The target is E3 SUMO-protein ligase NSE2-like isoform X1 from Eriocheir sinensis.

Target sequence: MDTNFFNILEKARSQVNDCTAGILAYIDDDEQRAKYLKDMEDVLTGLVSCEHKVAVTRQAVKEATNRALDEGTEQIGVSLFDDLVEESISELEQDSPLEQAVAEATSLQLFRKQVEEFNAKEDEDSGEEELVAVQVGPSFIDPISKKKMTDPVRNKKCQHVYDRASVTSMISKTRRGFRCPMVGCKNRDPMKLSDLEDAPDLKRQLNLS

Starting minibinder: MSIKEKLKELAKEYLREVKVKVGESVLMELYYALKEIGKEHPPFLADKLFDPSRKLIDEVESLI

In silico complex, binder last:
């Protein structure tokens, strides 16, 4: 079995998981978030399908090889070998259908649970106490400067997080008022310094990264 | 070349062709999904997710 191929698929799954976390943390527009989450779910389904098809094919070529050896022919062509493989694939897929592999896939179940947990938090009516980790991506990138945050602060009105130096600079330099730069943010009020609060839990996480 | 060696080569080539076909398809799907997000939201995804996905596609193609 080629372990490099499955390692590549595992890296792809890790990227989907990281992207999903970023979508949930940073995309506030409900319609756009749902679209990107559907795209991520479709990719995960494709990865499960790819792993299943390769696993079935690997076993099928092994079985086709054994059947060809048992027949003892001195002439074995691509066409006969492929026919044996396709026969074995059909038998293996009856025993382990792709649809069942997708339905049982742990990666899809975990993804759907993550989305469900996010949706449950949005339904809570007290509304203004969101976990800070939901509003910050895995890399702690400041959406204003596009650099790693060094001193995270949170906007009380929308719970989005920025670097203190960047956001205080923008508030002072923007004559018409600086609004939250996060795409889909429903807070349209010009930002004030009094809207910002310290994020010591995020500061601690950032120092550990 | 013995019949066993011929069969090993046929099996290897069949499996390789399947891996390339299905692997490239799903990795290109991932690549274009990440590209769309990065186009709309360049500050937070581009360098961390976009370039690694392209590198993974190149790795699959090198397994030929």
């Amino acid at each position: 079995m080629d372990t490099n191929f499955f390692n590549i698929l595992e890296k792809a799954r890790s990227q989907v998981n990281d992207c999903t976390a970023g979508i949930l943390a940073y995309i506030d527009d409900d319609e756009q978030r749902a679209k990107y989450l559907k795209d991520m779910e479709d990719v995960l389904t494709g990865l499960v399908s790819c792993e299943h098809k390769v696993a079935v094919t690997r076993q099928a070529v092994k079985e086709a090889t054994n059947r060809a050896l048992d027949e003892g022919t001195e002439q074995i062509g691509v066409s006969l070998f492929d026919d044996l493989v396709e026969e074995s694939i059909s038998e293996l897929e009856q025993d382990s259908p792709l649809e069942q592999a997708v339905a049982e896939a742990t990666s899809l179940q975990l993804f759907r649970k993550q989305v469900e947990e996010f949706n449950a938090k949005e339904d809570e009516d007290s509304g203004e106490e969101e976990l800070v980790a939901v509003q910050v991506g895995p890399s702690f990138i400041d959406p204003i400067s596009k650099k790693k945050m060094t001193d995270p602060v949170r906007n009380k009105k929308c719970q989005h997080v920025y670097d203190r130096a960047s956001v205080t600079s923008m508030i002072s330099k923007t004559r018409r008022g600086f609004r939250c730069p996060m795409v889909g943010c429903k807070n349209r009020d010009p930002m004030k310094l009094s809207d910002l609060e310290d994020a010591p839990d995020l500061k601690r996480q950032l120092n550990l990264s | 070349m013995s019949i066993k060696e011929k069969l090993k080569e046929l099996a290897k080539e069949y499996l390789r062709e399947v891996k390339v076909k299905v692997g490239e398809s799903v990795l290109m799907e991932l690549y274009y999904a990440l590209k769309e997000i990065g186009k709309e939201h360049p500050p937070f995804l581009a360098d961390k997710l976009f370039d690694p996905s392209r590198k993974l596609i190149d790795e699959v193609e090198s397994l030929i």

All structures and binding effects here are model predictions, not experimental findings.

## Step 1: Y14D and K19I

The binder's Tyr14 rests on the target's Thr57, Val61, Asp82 and Val85, while its Lys19 pairs with Asp2 and touches Phe5 and Val54. Compared with the parent sequence (the best design so far), the variant shows a predicted loss of affinity and is dropped. Asp14 trades that packing for Phe81 and sits near the target's Asp82, which probably repels it. Ile19 adds Met1 but loses the salt bridge.

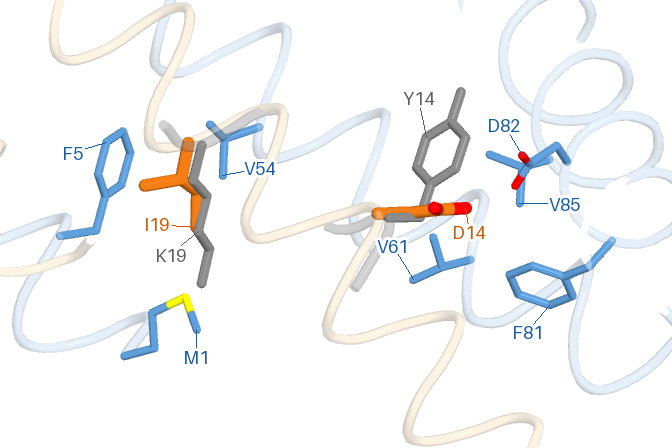
Y14D and K19I near the target's Phe5, Val54 and Asp82, with old side chains gray, new ones orange and target residues blue. Dashes in these pictures mark polar contacts in a single prediction; a bond that most other predictions lack is treated as absent in the text.

## Step 2: L15E and E36K

The binder's Leu15 lies against the target's Thr57 and Arg58, and its Glu36 pairs with Lys35 near Asp39. Predicted affinity is about unchanged, so the parent sequence stays. Glu15 bridges to the target's Arg58 but approaches Asp2, and Lys36 switches partners to Asp39. The gains and costs may cancel.

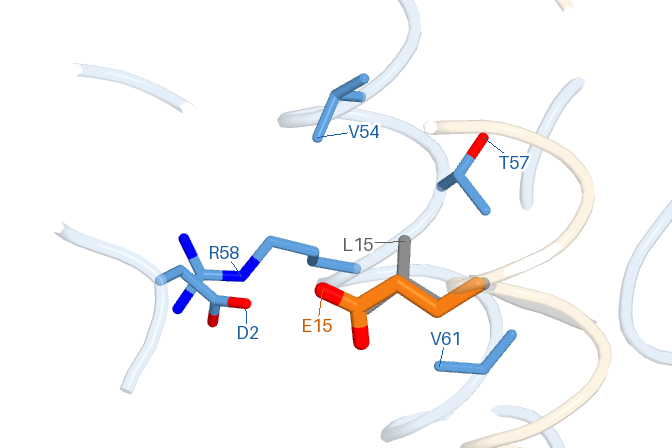
L15E beside the target's Asp2, Thr57 and Arg58.

## Step 3: L7H and E40K

The binder's Leu7 nestles among the target's Thr65, Ala68, Leu69, Ile76 and Phe81, while its Glu40 grazes Gln32 and Tyr36. With these changes, the binder is expected to track the parent sequence closely, and neither is kept. His7 loses Thr65 and Phe81 but holds the rest, apparently enough. Lys40 remains peripheral.

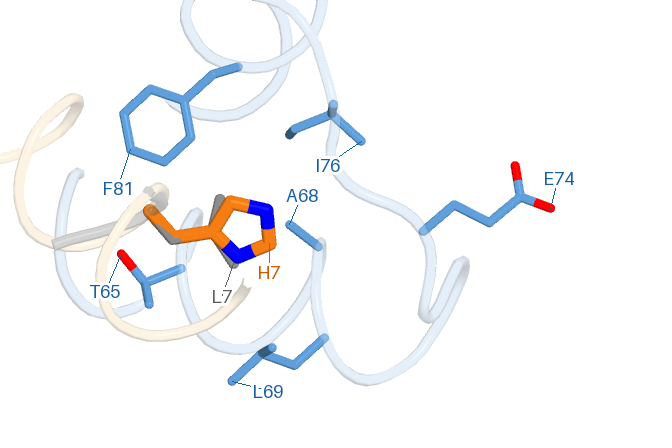
L7H among the target's Ala68, Leu69, Ile76 and Phe81.

## Step 4: E13K and K19E

The binder's Glu13 has no stable partner, and its Lys19 pairs with the target's Asp2. If both charges are reversed, predicted binding is comparable, and the parent sequence stands. Lys13 also finds no partner. Glu19 bridges to the target's Arg58, a gain perhaps offset by nearby Asp2.

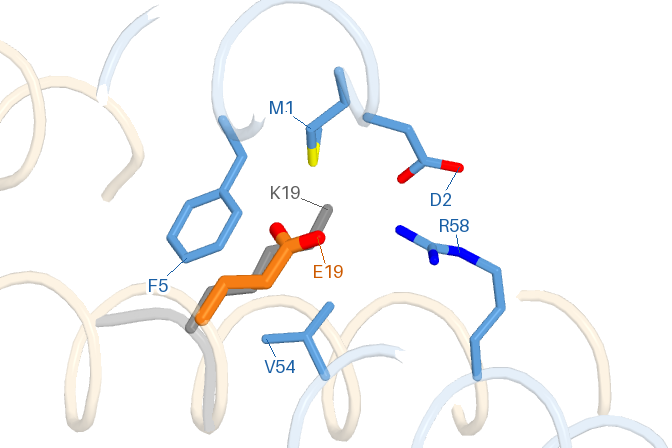
K19E with the target's Asp2, Phe5, Val54 and Arg58.

## Step 5: L30S and L34D

The binder's Leu30 meets the target's Ala12, Val16 and Val43, and its Leu34 meets Cys19. The predicted effect is a large reduction in binding, and the pair is rejected. The model cannot place this variant reliably, so its contacts are unknown. Polar side chains probably suit this hydrophobic surface poorly, though either change could be responsible.

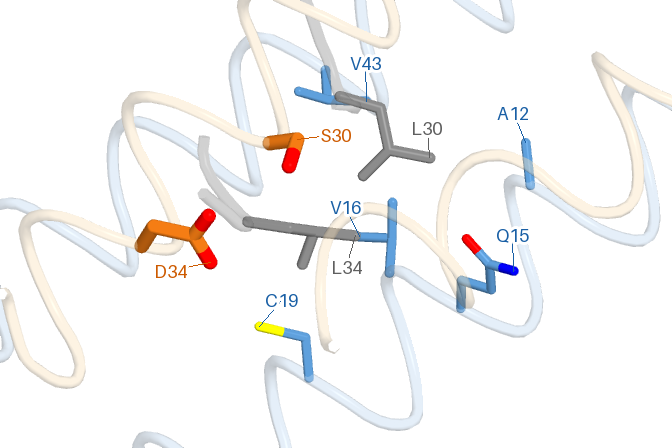
L30S and L34D, laid onto the earlier pose, near the target's Ala12, Val16, Cys19 and Val43.

## Step 6: Y14R and K19M

These changes again replace the binder's Tyr14, packed around the target's Val61, and its Lys19, paired with Asp2. Predicted binding is steady, and the parent sequence is retained. Met19 packs much as Ile19 did, while Arg14 forms a salt bridge with the target's Asp82. Attraction may repay the lost ring packing, supporting the idea that Asp14's charge hurt in step 1.

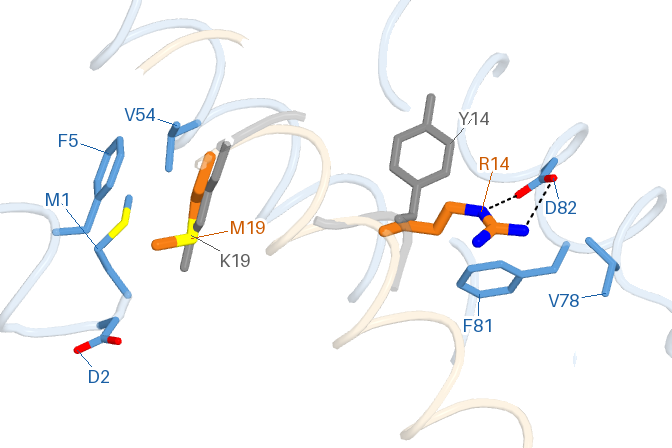
Y14R and K19M near the target's Phe5, Val54 and Asp82.

## Step 7: A33I and P52A

The binder's Ala33 just reaches the target's Asp39 and Met40, and its Pro52 skims Gln15. Against the parent sequence, the variant shows no clear change in modelled affinity and is set aside. Ile33 now packs against Asp39 and Met40, while Ala52 stays marginal. The added contact brings no evident benefit.

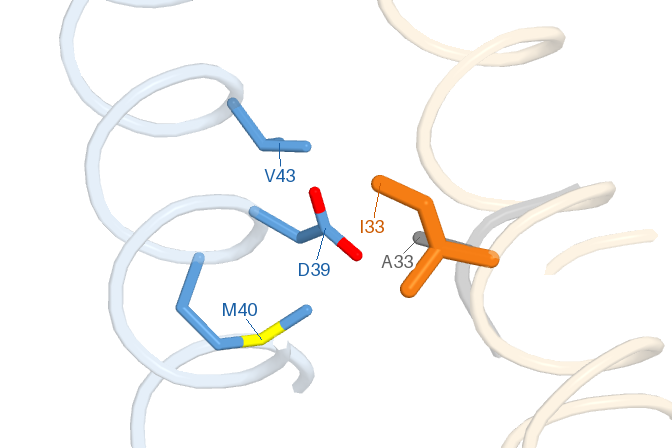
A33I beside the target's Asp39, Met40 and Val43.

## Step 8: V18E and L49R

The binder's Val18 touches the target's Thr57, and its loop residue Leu49 touches Cys19. This variant gains predicted affinity and becomes the parent sequence. Glu18 keeps Thr57, while Arg49 hydrogen bonds to His160 on a target strand. The binder's Pro43 also gains contact with Phe140. A long polar side chain may help anchor the loop, although neither change is tested alone.

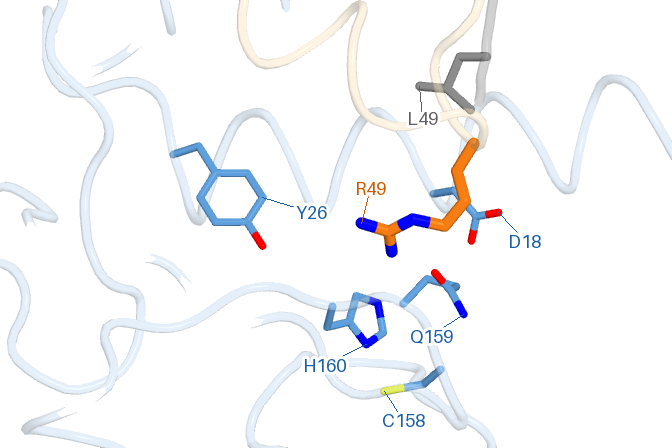
L49R near the target's Asp18 and His160, with the old binder laid onto the new pose.

## Step 9: G23W and R49V

The binder's Gly23 lies just off the target's Phe5 and Cys50, and its Arg49 bonds to His160. With these changes, the binder is expected to fall far below the parent sequence, which stays. Trp23 contacts the target's Phe5, Ile8, Leu9 and Leu47, and Val49 leaves His160 for Cys19 and a backbone bond to Gln15. The bulky ring may disturb the fit, the lost His160 bond may matter, or both.

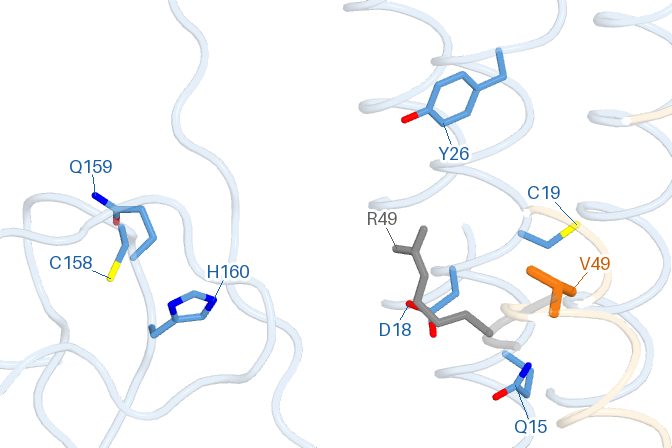
R49V with the target's Gln15, Cys19 and His160.

## Step 10: E29K and I37T

The binder's Glu29 touches the target's Val43 near Asp42, and its Ile37 rests on Ile23 and Tyr36. If both are changed, predicted binding is poorer, so neither is kept. Lys29 touches Asp42 without forming a salt bridge. Thr37 loses Ile23, and the binder's His41 loses its hydrogen bond to Tyr36. Threonine's polarity may be unwelcome here.

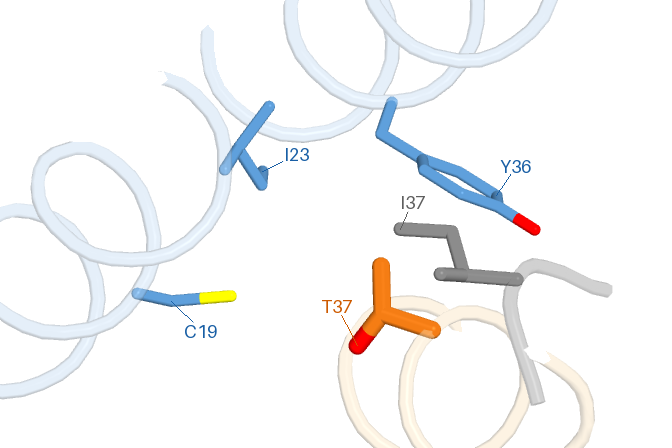
I37T beside the target's Ile23 and Tyr36.

## Step 11: A33L and F50I

The binder's Ala33 only brushes the target's Asp39 and Met40, while its Phe50 covers Asp18, Cys19 and Gly22. The predicted effect is improved binding, and both changes enter the parent sequence. Leu33 packs against Asp39 and Met40, the binder's Leu30 also reaches Met40, and Ile50 gives up Gly22. Ile33 made the same contacts without benefit, so leucine's shape or the smaller residue at 50 may be what helps.

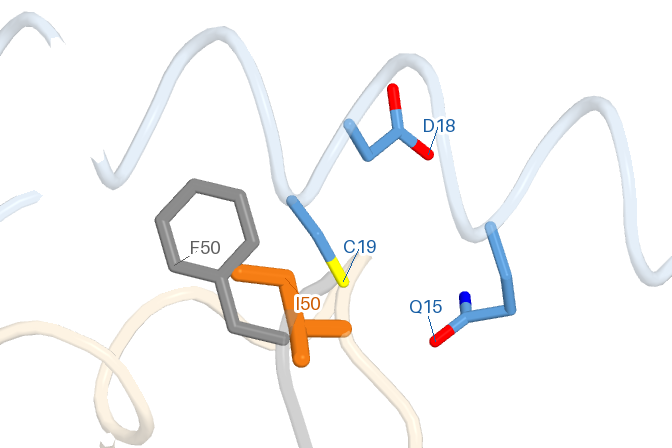
F50I near the target's Gln15, Asp18 and Cys19, with the old binder laid onto the new pose.

## Step 12: V26I and L27D

The binder's Val26 fits against the target's Val43, Gly46, Leu47 and Cys50, and its Leu27 grazes Ile8 and Ala12. Predicted binding is lower, and the pair is discarded. Ile26 retains only Leu47 and Cys50, and Asp27 has no stable partner. Extra bulk beside the target's Gly46, or charge near hydrophobic residues, could explain the loss.

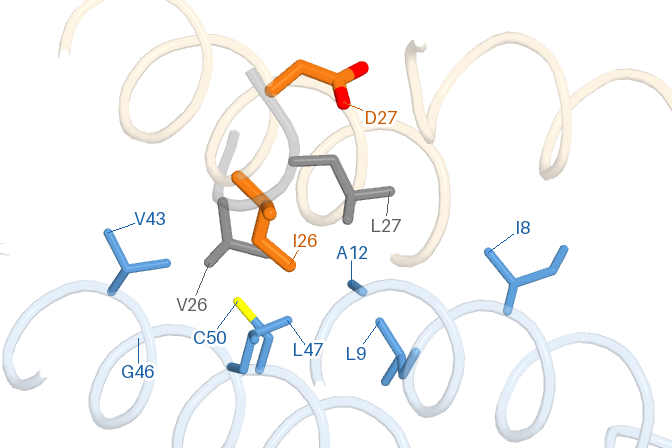
V26I and L27D near the target's Ile8, Ala12, Gly46 and Cys50.

## Step 13: F44Q and R49T

The binder's Phe44 covers the target's Cys19 and Gly22. Its Arg49 now lies against Asp18, with a backbone hydrogen bond to Gln15. Relative to the parent sequence, the variant loses predicted affinity and is dropped. Gln44 moves to the target's Tyr26, and Thr49 scarcely reaches Cys19. Both changes plausibly loosen this region's hold.

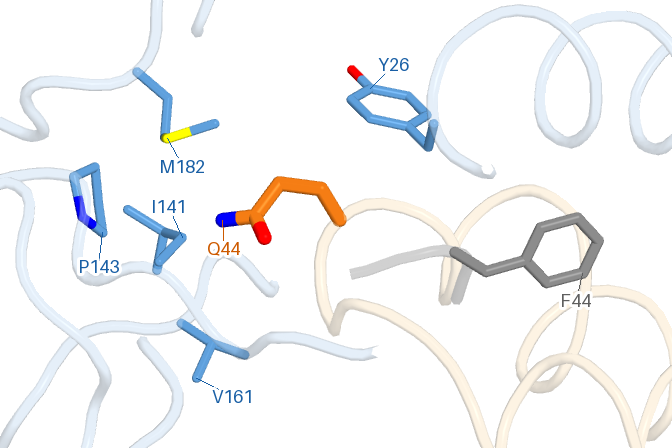
F44Q near the target's Tyr26 and Val161, with the old binder laid onto the new pose.

## Step 14: L15E and K19E

The binder's Leu15 still touches the target's Thr57 and Arg58, and its Lys19 still pairs with Asp2. The variant gains predicted affinity and becomes the parent sequence. Glu15 packs against the target's Arg58 and Val61, Glu19 bridges to Arg58, and the binder's Arg16 takes over Asp2. Each change appeared in a neutral pair earlier, so the benefit may need both together, or the intervening changes.

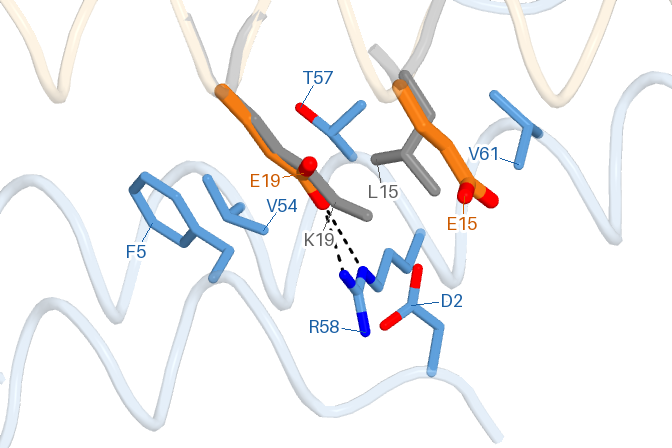
L15E and K19E around the target's Asp2, Arg58 and Val61.

## Step 15: D47G and I50P

The binder's Asp47 hydrogen bonds to the target's His160, and its Ile50 touches Asp18 and Cys19. With these changes, the binder is expected to underperform the parent sequence by a wide margin, and they are rejected. Neither new residue holds a stable contact. Flexible glycine and rigid proline may also reshape the loop.

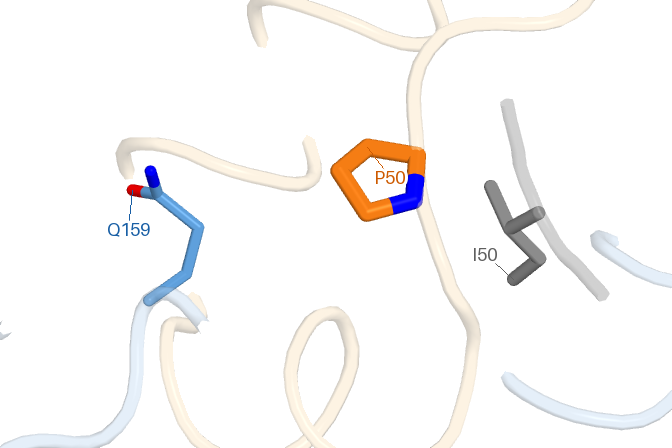
I50P and the target's Gln159, with the old binder laid onto the new pose.

## Step 16: R16M and E18L

The binder's Arg16 pairs with the target's Asp2 but lies near Arg58, and its Glu18 touches Thr57. If both become hydrophobic, predicted binding is comparable, so the parent sequence stays. Met16 loses attraction and repulsion alike, while Leu18 adds the target's Lys53 and Val54. Glu18 thus seems dispensable, pointing tentatively to Arg49 in step 8.

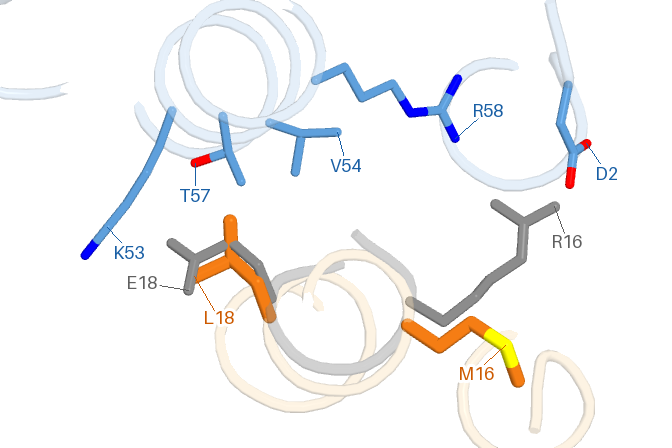
R16M and E18L near the target's Asp2, Lys53, Val54 and Thr57.

## Step 17: I3Y and D47Y

The binder's Ile3 rests on the target's Gln75 and Ile76, and its Asp47 bonds to His160. The predicted effect is reduced binding, and neither change is kept. Tyr3 adds Leu69 and a hydrogen bond to the target's Ala68 backbone. Tyr47 touches Gly22, Tyr26 and His160 but loses the hydrogen bond. As in step 15, that loss may matter, here despite added packing.

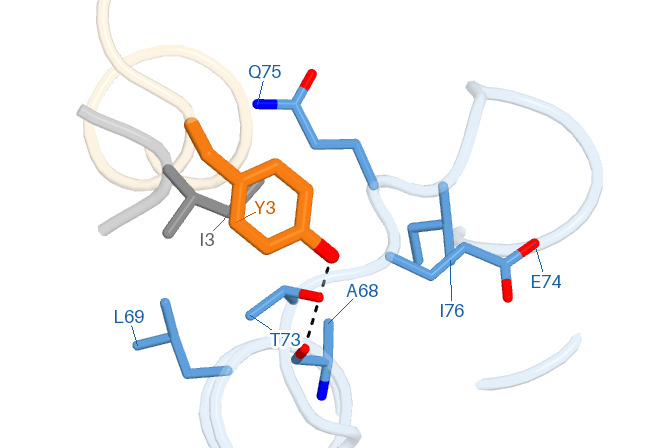
I3Y among the target's Ala68, Leu69, Gln75 and Ile76.

## Step 18: I37V and P43S

The binder's Ile37 touches the target's Ile23 and Tyr36, and its Pro43 sits against Tyr26, Phe140 and Met149. Predicted binding is steady, and the parent sequence is retained. Val37 keeps only Tyr36, and Ser43 only Tyr26. Losing Ile23 therefore seems insufficient to explain step 10, leaving threonine's polarity or E29K as candidates.

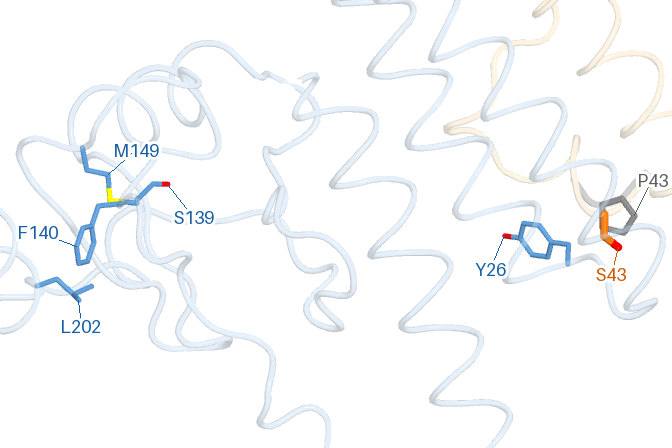
P43S beside the target's Tyr26, Phe140 and Met149.

## What the predictions favor

The best design comes from step 14 and carries L15E, V18E, K19E, A33L, L49R and F50I. It is predicted to bind far better than the start, with a confidently modelled interface.

Final sequence: MSIKEKLKELAKEYEREEEVKVGESVLMELYYLLKEIGKEHPPFLADKRIDPSRKLIDEVESLI

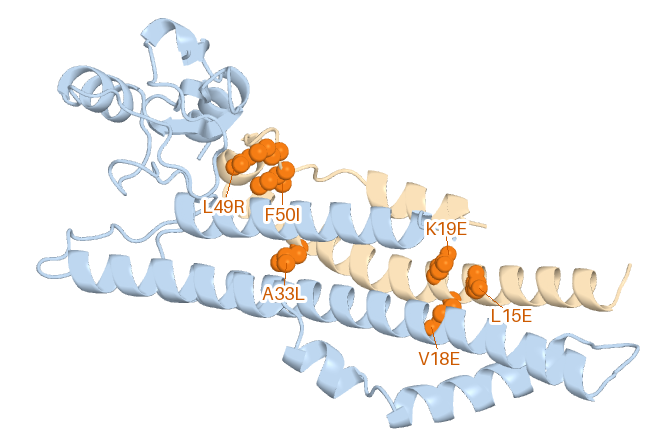
The final complex, with the target pale blue, the binder pale orange and changed side chains as orange spheres.

The predictions favor a hydrophobic face along the binder's first helix, with Val26, Leu30, Leu33 and Leu34 against the target surface around Cys19, Met40, Val43 and Cys50. Glutamates at binder positions 15 and 19 together suit the target's Arg58, and position 14 accepts tyrosine or arginine beside Asp82. Further along, the binder's Phe44 and Ile50 cover the target's Cys19, while its Asp47 and Arg49 hydrogen bond to His160.

Because the changes came in pairs, individual blame is uncertain. The predictions nevertheless argue against acid at binder positions 14 and 27, polar replacements at 30 and 34, bulk at 23, short side chains at 49, proline at 50 and giving up Asp47. Extra contacts alone do not reliably improve predicted binding.